# Designing a minibinder against a dihydroneopterin aldolase/epimerase domain-containing protein

The target is a dihydroneopterin aldolase/epimerase domain-containing protein from Bacteria candidate phyla.

Target sequence: MLTISGIKLYTNIGISEEERKEKREIDADVSIDADNFVDLKEVYSLIKDTVEGSAYTLIEDVAKRLLSVLVDVYKPNTLTVKVRKPNPPIGGRVDYIECELVYRGDTKTPNL

Starting binder sequence: EEEEEEEYYPYRMTMRAVFPDPNGERRRTVTLTADFNSDDDDDDAAALSRLFLLLVFIYLRRR

Structure prediction before any mutation:
């Protein structure tokens, strides 16, 4: 099981096109449990390329894209993706909002 | 025969807001969880996000 916590990412994210013109900092945690060896450097690079190589509207869009890419590449037994946006512009004091996605890929029961 | 990769997979989505509590022992949070499949309609995910934001708004008004 590989866990990478506190990944700082800079991506064009926002509801409006004006917001998406500037890169903003978001944070991510990723936890992968797979039968095959998972290389930390490869996972980190894939996460950065996926998130920083595109623009997004919502943090759940980022999280869903990360989940899809990592499931496709690693075919994991379990995958947890957390994406956080600090200081969201929602009319009050909020430390952050977070989207967590949990995937369980192998539902096959080992018992007969 | 053509082979297609299976894209159907279940996942659980949890939306969470964490609020500042400079003097408190316990961070206050708003949390909302729902289960989805990879091919679910975007309208279902949008409904969860709207409900989540409503709960956050209600919490902020109570403070």
């Amino acid at each position: 099981m590989l866990t990478i916590s506190g990944i700082k990412l800079y991506t064009n994210i926002g509801i409006s096109e004006e917001e998406r013109k500037e890169k903003r900092e978001i944070d991510a945690d990723v936890s992968i449990d797979a039968d095959n060896f998972v290389d930390l450097k490869e996972v980190y690079s894939l996460i950065k390329d996926t998130v920083e190589g595109s623009a997004y509207t919502l943090i759940e869009d980022v999280a869903k894209r990360l989940l899809s890419v990592l499931v496709d590449v690693y075919k994991p037994n379990t995958l947890t993706v957390k994406v956080r946006k600090p200081n969201p512009p929602i009319g009050g004091r909020v430390d952050y909002i977070e989207c967590e996605l949990v995937y369980r890929g192998d539902t096959k029961t080992p018992n007969l | 025969e053509e082979e297609e990769e299976e894209e159907y997979y279940p996942y659980r989505m949890t939306m969470r807001a964490v609020f500042p509590d400079p003097n408190g022992e316990r961070r206050r949070t708003v949390t909302l969880t729902a289960d989805f499949n990879s091919d679910d309609d975007d309208d279902d995910a949008a409904a969860l996000s709207r409900l989540f934001l409503l709960l956050v708004f209600i919490y902020l008004r109570r403070r």

All structures and effects on binding described here are computed predictions, presumably reasonable, and none has been measured.

## The N-terminal loop and the start of the strand

The first design carries E5S and scores level with the starting binder. Position 5 lies in the binder's acidic N-terminal loop, where neither glutamate nor serine makes lasting contact with the target. The starting binder remains the template, the leading design on which each new one is built and against which it is compared.

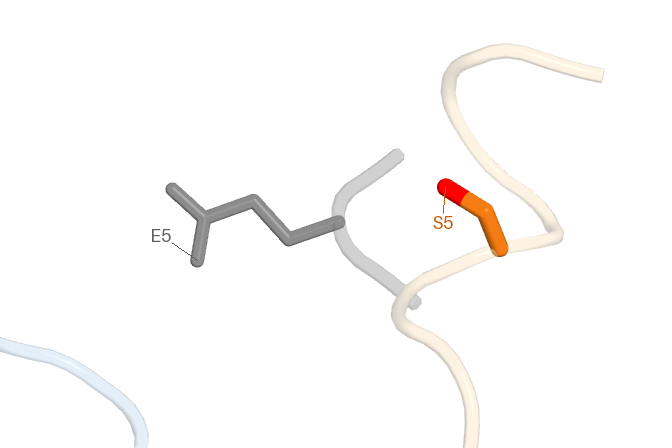
E5S, with the old binder overlaid on the new pose and no target residue near enough to draw; close-ups show old side chains in gray, new ones in orange and target residues in blue. Dashes in these pictures mark polar contacts in a single prediction; the text goes by what most predictions agree on, which may be fewer bonds.

Combining Y11E and M13F in the binder's strand is predicted to weaken binding, and the pair is dropped. Y11 rests against target L67 and L101, whereas E11 leaves these leucines, forming a salt bridge with target R104 and a backbone hydrogen bond with V102. F13 keeps the methionine's contacts with target C99 and L101 but exchanges K64 for E60. Nearby, binder Y9 loses target V71 and Y103, while binder Y8 reaches V71 and D72. The new salt bridge may be poor compensation for disturbed hydrophobic packing, although the effects of the two substitutions cannot be separated.

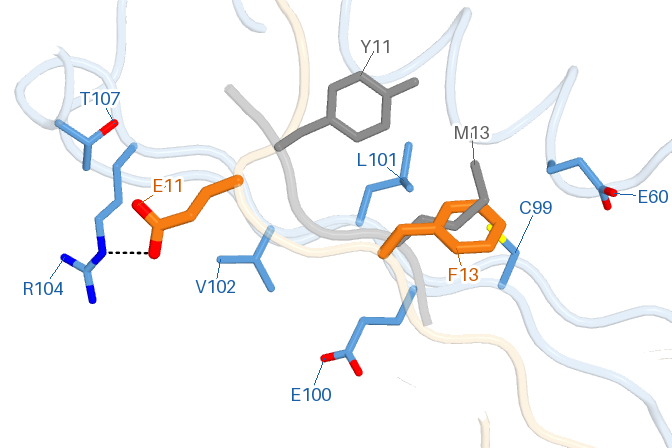
Y11E and M13F with target E60, C99, L101, V102 and R104 among the residues drawn.

Y11F alone leaves predicted binding essentially unchanged and is not adopted. Phenylalanine covers target L67 and L101 just as tyrosine does, which suggests that the ring provides the useful contact and the hydroxyl is dispensable.

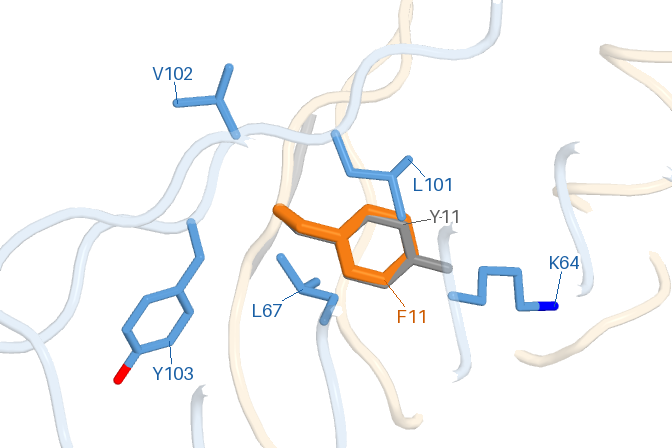
Y11F beside target K64, L67, L101, V102 and Y103.

## The helix, the termini and the loops flanking the strand

The S49R design is expected to be a stronger binder and becomes the template. In the binder's helix, S49 donates a hydrogen bond to target E60. Arginine forms a salt bridge with the same glutamate and also lies against target L58 and E60. Its length and positive charge plausibly suit a site where an acidic side chain sits beside a hydrophobic one.

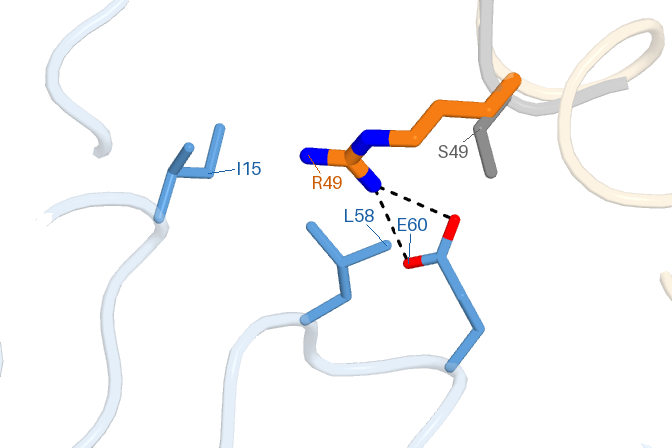
S49R with target I15, L58 and E60.

With E4D, the score is about that of the template, which stays in place. The substitution shortens an acidic side chain in the N-terminal loop while preserving its charge, and neither version engages the target consistently.

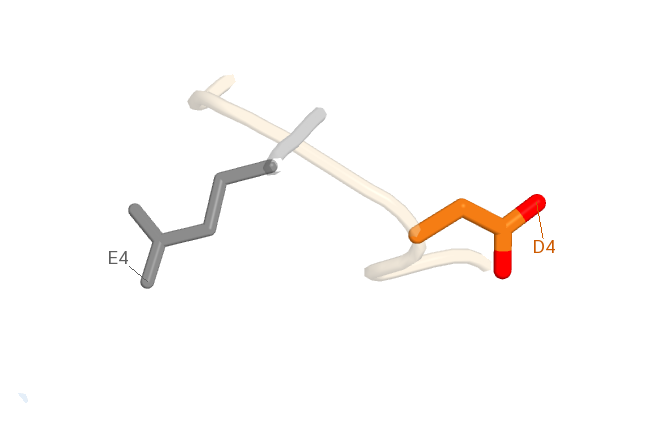
E4D, with the old binder overlaid on the new pose and no target residue in drawing range.

A design bearing R12N and F19Y is inferior by the score and is set aside. Binder position 12 keeps its backbone hydrogen bond to target V102, a bond that needs no particular side chain. In the loop after the strand, Y19 meets target V94 as F19 does, but neighboring P20 loses its hold on target V94 and D95. A shift of this loop could contribute to the decline, though neither substitution can be singled out.

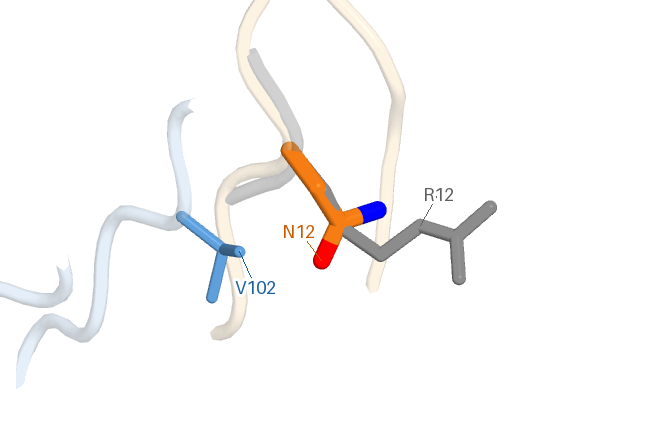
R12N next to target V102.

Y9I together with R27E makes no appreciable difference to predicted binding, so neither is kept. Isoleucine takes over the tyrosine's contacts with target V71 and Y103. The charge reversal at binder loop position 27 removes a salt bridge to target D95 and leaves only a glancing contact with Y96. Meanwhile, binder P10 settles against target Y103, and binder Y11 against target K64. Either both substitutions are tolerated, or their effects offset each other.

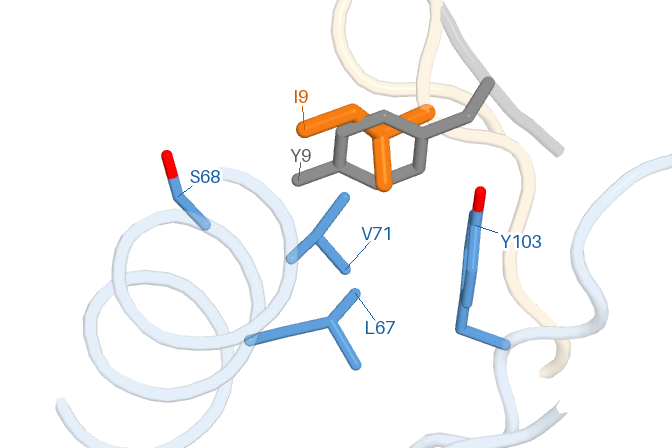
Y9I among target L67, S68, V71 and Y103.

L60M scores on a par with the template and is not retained. Near the end of the binder's helix, leucine touches target G92 and V94, while methionine keeps only G92. The V94 contact from this position therefore seems to add little.

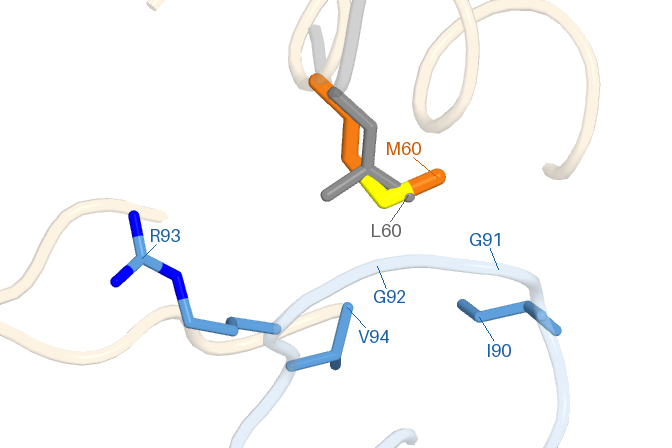
L60M alongside the target loop from I90 to V94.

R63Q is predicted to strengthen binding, and this design becomes the template. The substitution removes a positive charge from the binder's last residue, which has no persistent contact with the target in either form. Binder Y11 gains a contact with target K64, but that is far along the chain from the substitution, and the contacts offer no clear explanation.

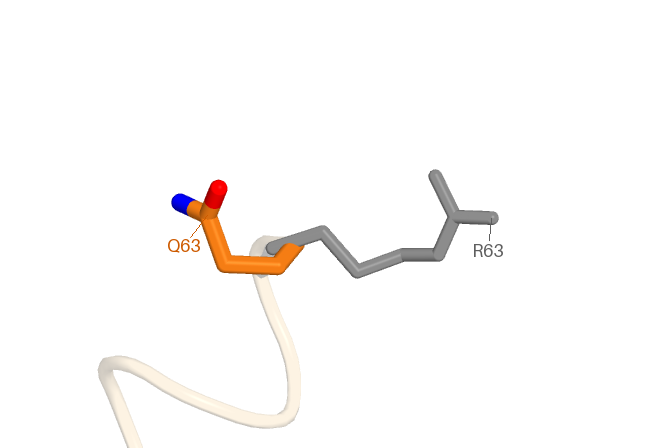
R63Q, with no target residue close enough to be shown.

## Loop residues and side chains at positions 49 and 12

The pair F19L and P22K scores below the template and is not carried forward. Leucine still contacts target V94, although it offers a smaller, nonaromatic surface than phenylalanine. Binder loop position 22 has no regular partner on the target as either proline or lysine. Poorer packing or a more flexible loop is conceivable, but the contacts do not identify a cause.

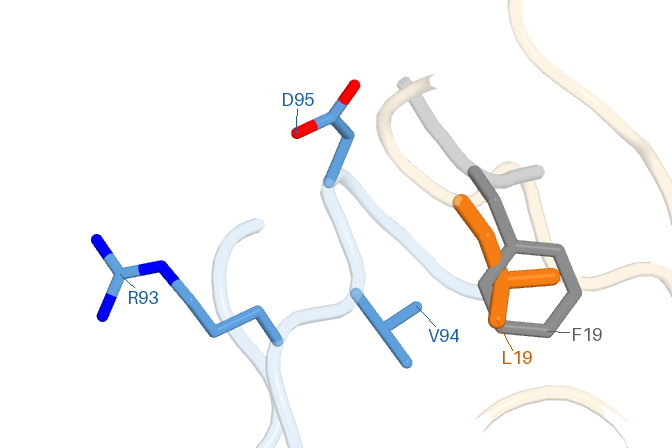
F19L facing target R93, V94 and D95.

Pairing Y8P with P22K gives a design that is superior by the score, and both substitutions enter the template. Neither loop position makes sustained contact with the target before or after, and binder Y11 and M13 both lose contact with target K64. The gain is thus unexplained by contacts, although proline might restrain the loop leading into the strand. Neither substitution can be credited alone. Because P22K appears in both this design and the preceding one, F19L becomes the more likely source of the earlier decline.

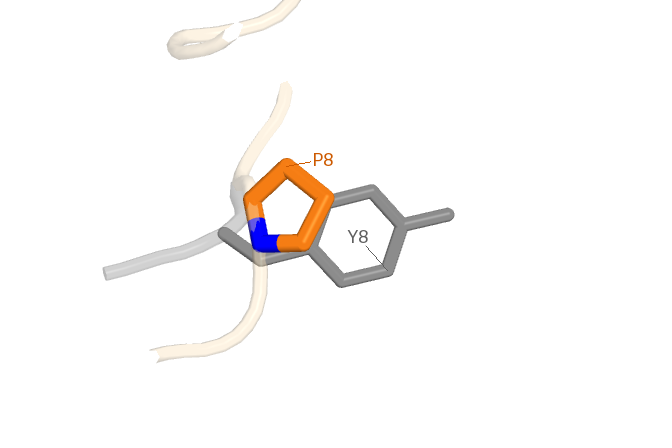
Y8P, with no target residue near enough to appear.

R49E is predicted to weaken binding greatly, so the template keeps its arginine. Glutamate still reaches target L58, but the salt bridge to target E60 gives way to a close approach of two negative charges. Binder M15 also loses contact with E60. Repulsion in place of attraction is a likely reason for the large drop.

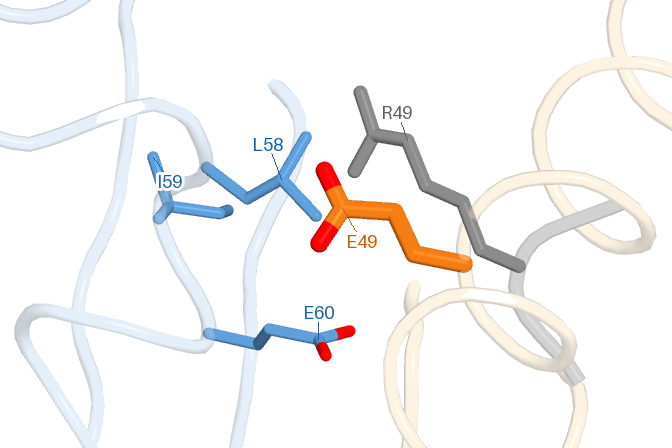
R49E opposite target L58, I59 and E60.

The design with R12E and F19L is expected to be a weaker binder, and the template stands. E12 preserves the backbone hydrogen bond to target V102. L19 now only grazes target R93, V94 and D95, where F19 sits firmly against V94. The decline again accompanies a change at position 19, though the charge reversal at position 12 may share responsibility. Binder Y11 and M13 regain target K64, so contact with this lysine is evidently a poor guide to the score.

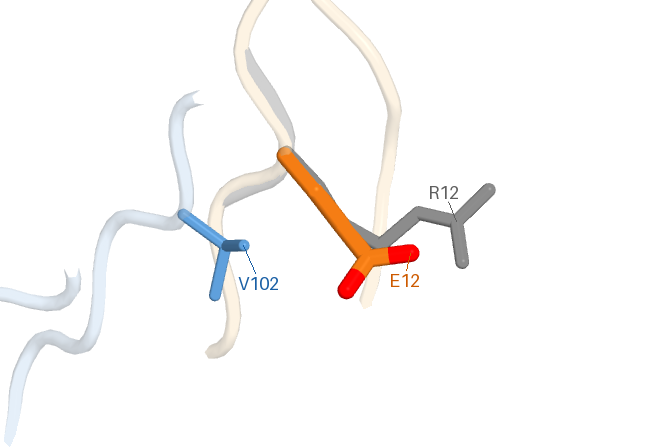
R12E beside target V102.

## The strand and the helix face opposite target E60

P10T is about equal to the template by the score and is not taken up. At the start of the binder's strand, proline only brushes target V102 and Y103, whereas threonine forms a hydrogen bond with target T107. Binder V56 also picks up target I90. These added contacts bring no evident benefit.

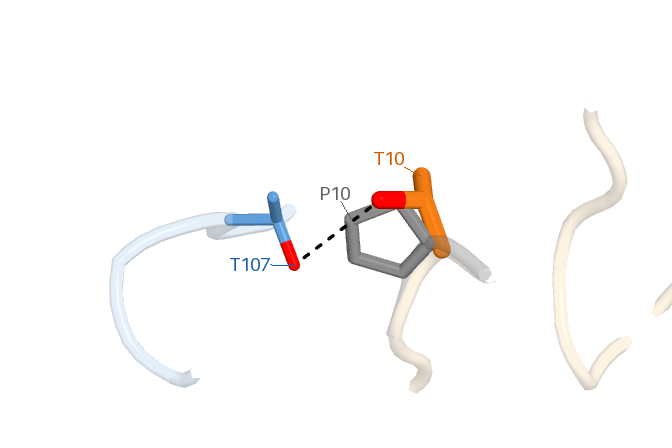
P10T with target T107.

Predicted binding holds steady with T14S, and the template is unchanged. Both residues form the backbone hydrogen bond to target E100, and binder M13 regains target K64. Position 14 appears to contribute mainly through its backbone, with little need for the threonine methyl group.

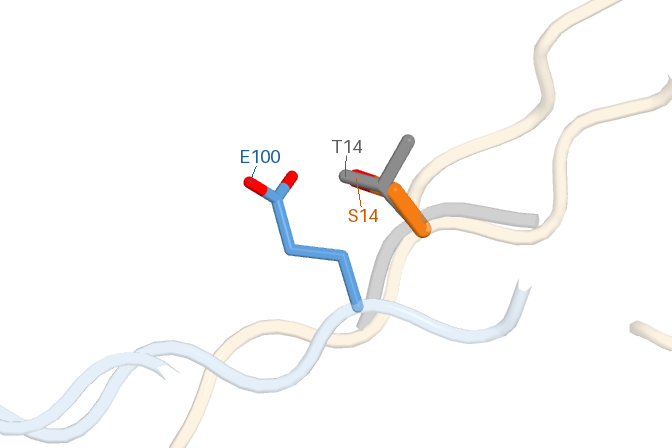
T14S across from target E100.

The R49H design scores far below the template and is discarded. Histidine keeps the contacts with target L58 and E60 and forms a hydrogen bond to E60, but the salt bridge is gone. New contacts from binder Y9 to target S68 and D72 do not make up the difference. Since histidine is mostly uncharged at neutral pH, the result suggests that packing and a hydrogen bond cannot replace the arginine's charge and reach.

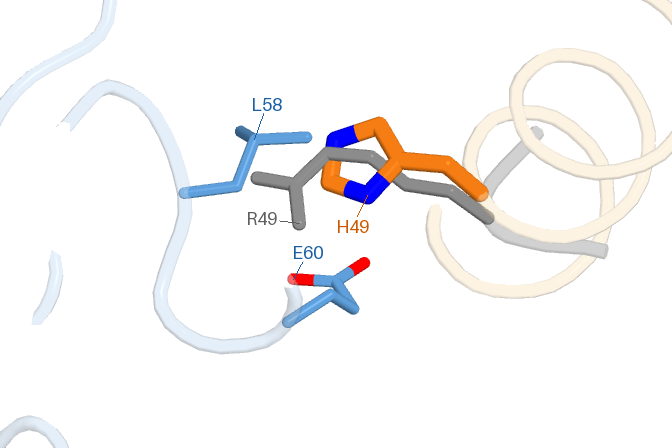
R49H against target L58 and E60.

R49M is likewise expected to give a much weaker binder and is not kept. Methionine is long and flexible but uncharged, and it has only slight contact with target E60, without the salt bridge or the L58 contact. Binder M15 also loses E60, while binder M13 gains target K64. Length alone seems insufficient, consistent with positive charge being the feature that serine, glutamate, histidine and methionine all fail to supply here.

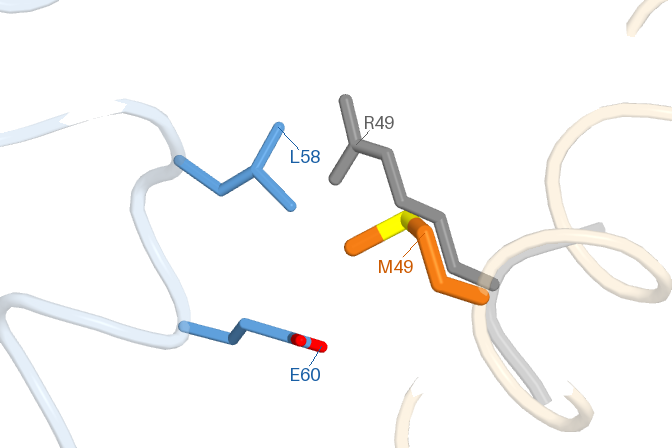
R49M near target L58 and E60.

V18L neither raises nor lowers the score appreciably, and valine is retained. At the far end of the binder's strand, leucine preserves the backbone hydrogen bonds to target D95 and Y96 and extends the side-chain contact from Y96 to D95. Binder R16 also comes close to the similarly charged target K82. The extra bulk appears tolerated, with no net advantage.

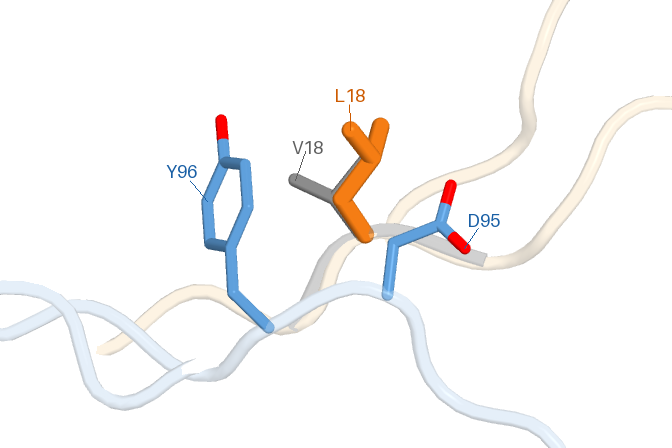
V18L with target D95 and Y96.

## The interface as a whole

The best design carries Y8P, P22K, S49R and R63Q. It scores far above the starting binder, and its interface is predicted with confidence.

Final binder sequence: EEEEEEEPYPYRMTMRAVFPDKNGERRRTVTLTADFNSDDDDDDAAALRRLFLLLVFIYLRRQ

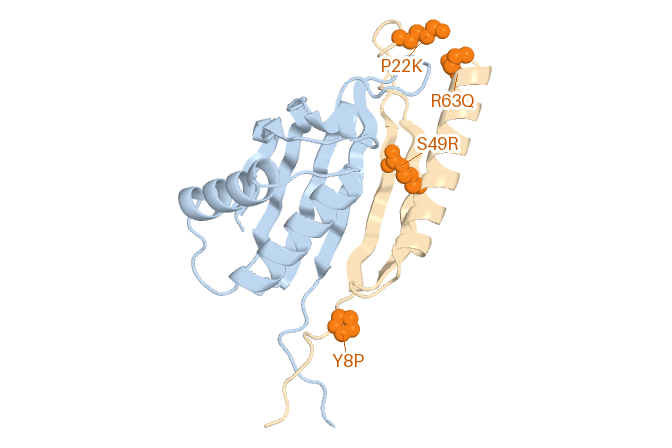
The final complex, with the target in pale blue, the binder in pale orange and side chains that differ from the start as orange spheres.

The predictions favor a binder strand that pairs with the target's strand from D95 to V102, using the backbone of binder positions 12, 14, 16 and 18. Hydrophobic side chains accompany this pairing: binder Y9 and Y11 cover target L67, V71, L101 and Y103, while M13 and M15 meet target C99 and E60. Phenylalanine serves as well as tyrosine at position 11, and modest changes at 10, 14 and 18 are tolerated. Binder F19, P20 and L60 gather around target V94, and F52 rests on target I97. Binder R16 and R27 form salt bridges with target E98 and D95, although R16 is never varied and R27 may be dispensable.

The clearest preference is for arginine at binder position 49, where it can lie along target L58 and pair with E60. The predictions strongly disfavor replacing it with glutamate, histidine or methionine. More tentatively, they favor keeping F19 and R12 and avoiding Y11E with M13F, since the evidence at these sites comes from paired substitutions. They also favor Q63 and the combination of P8 and K22, for reasons the contacts do not reveal.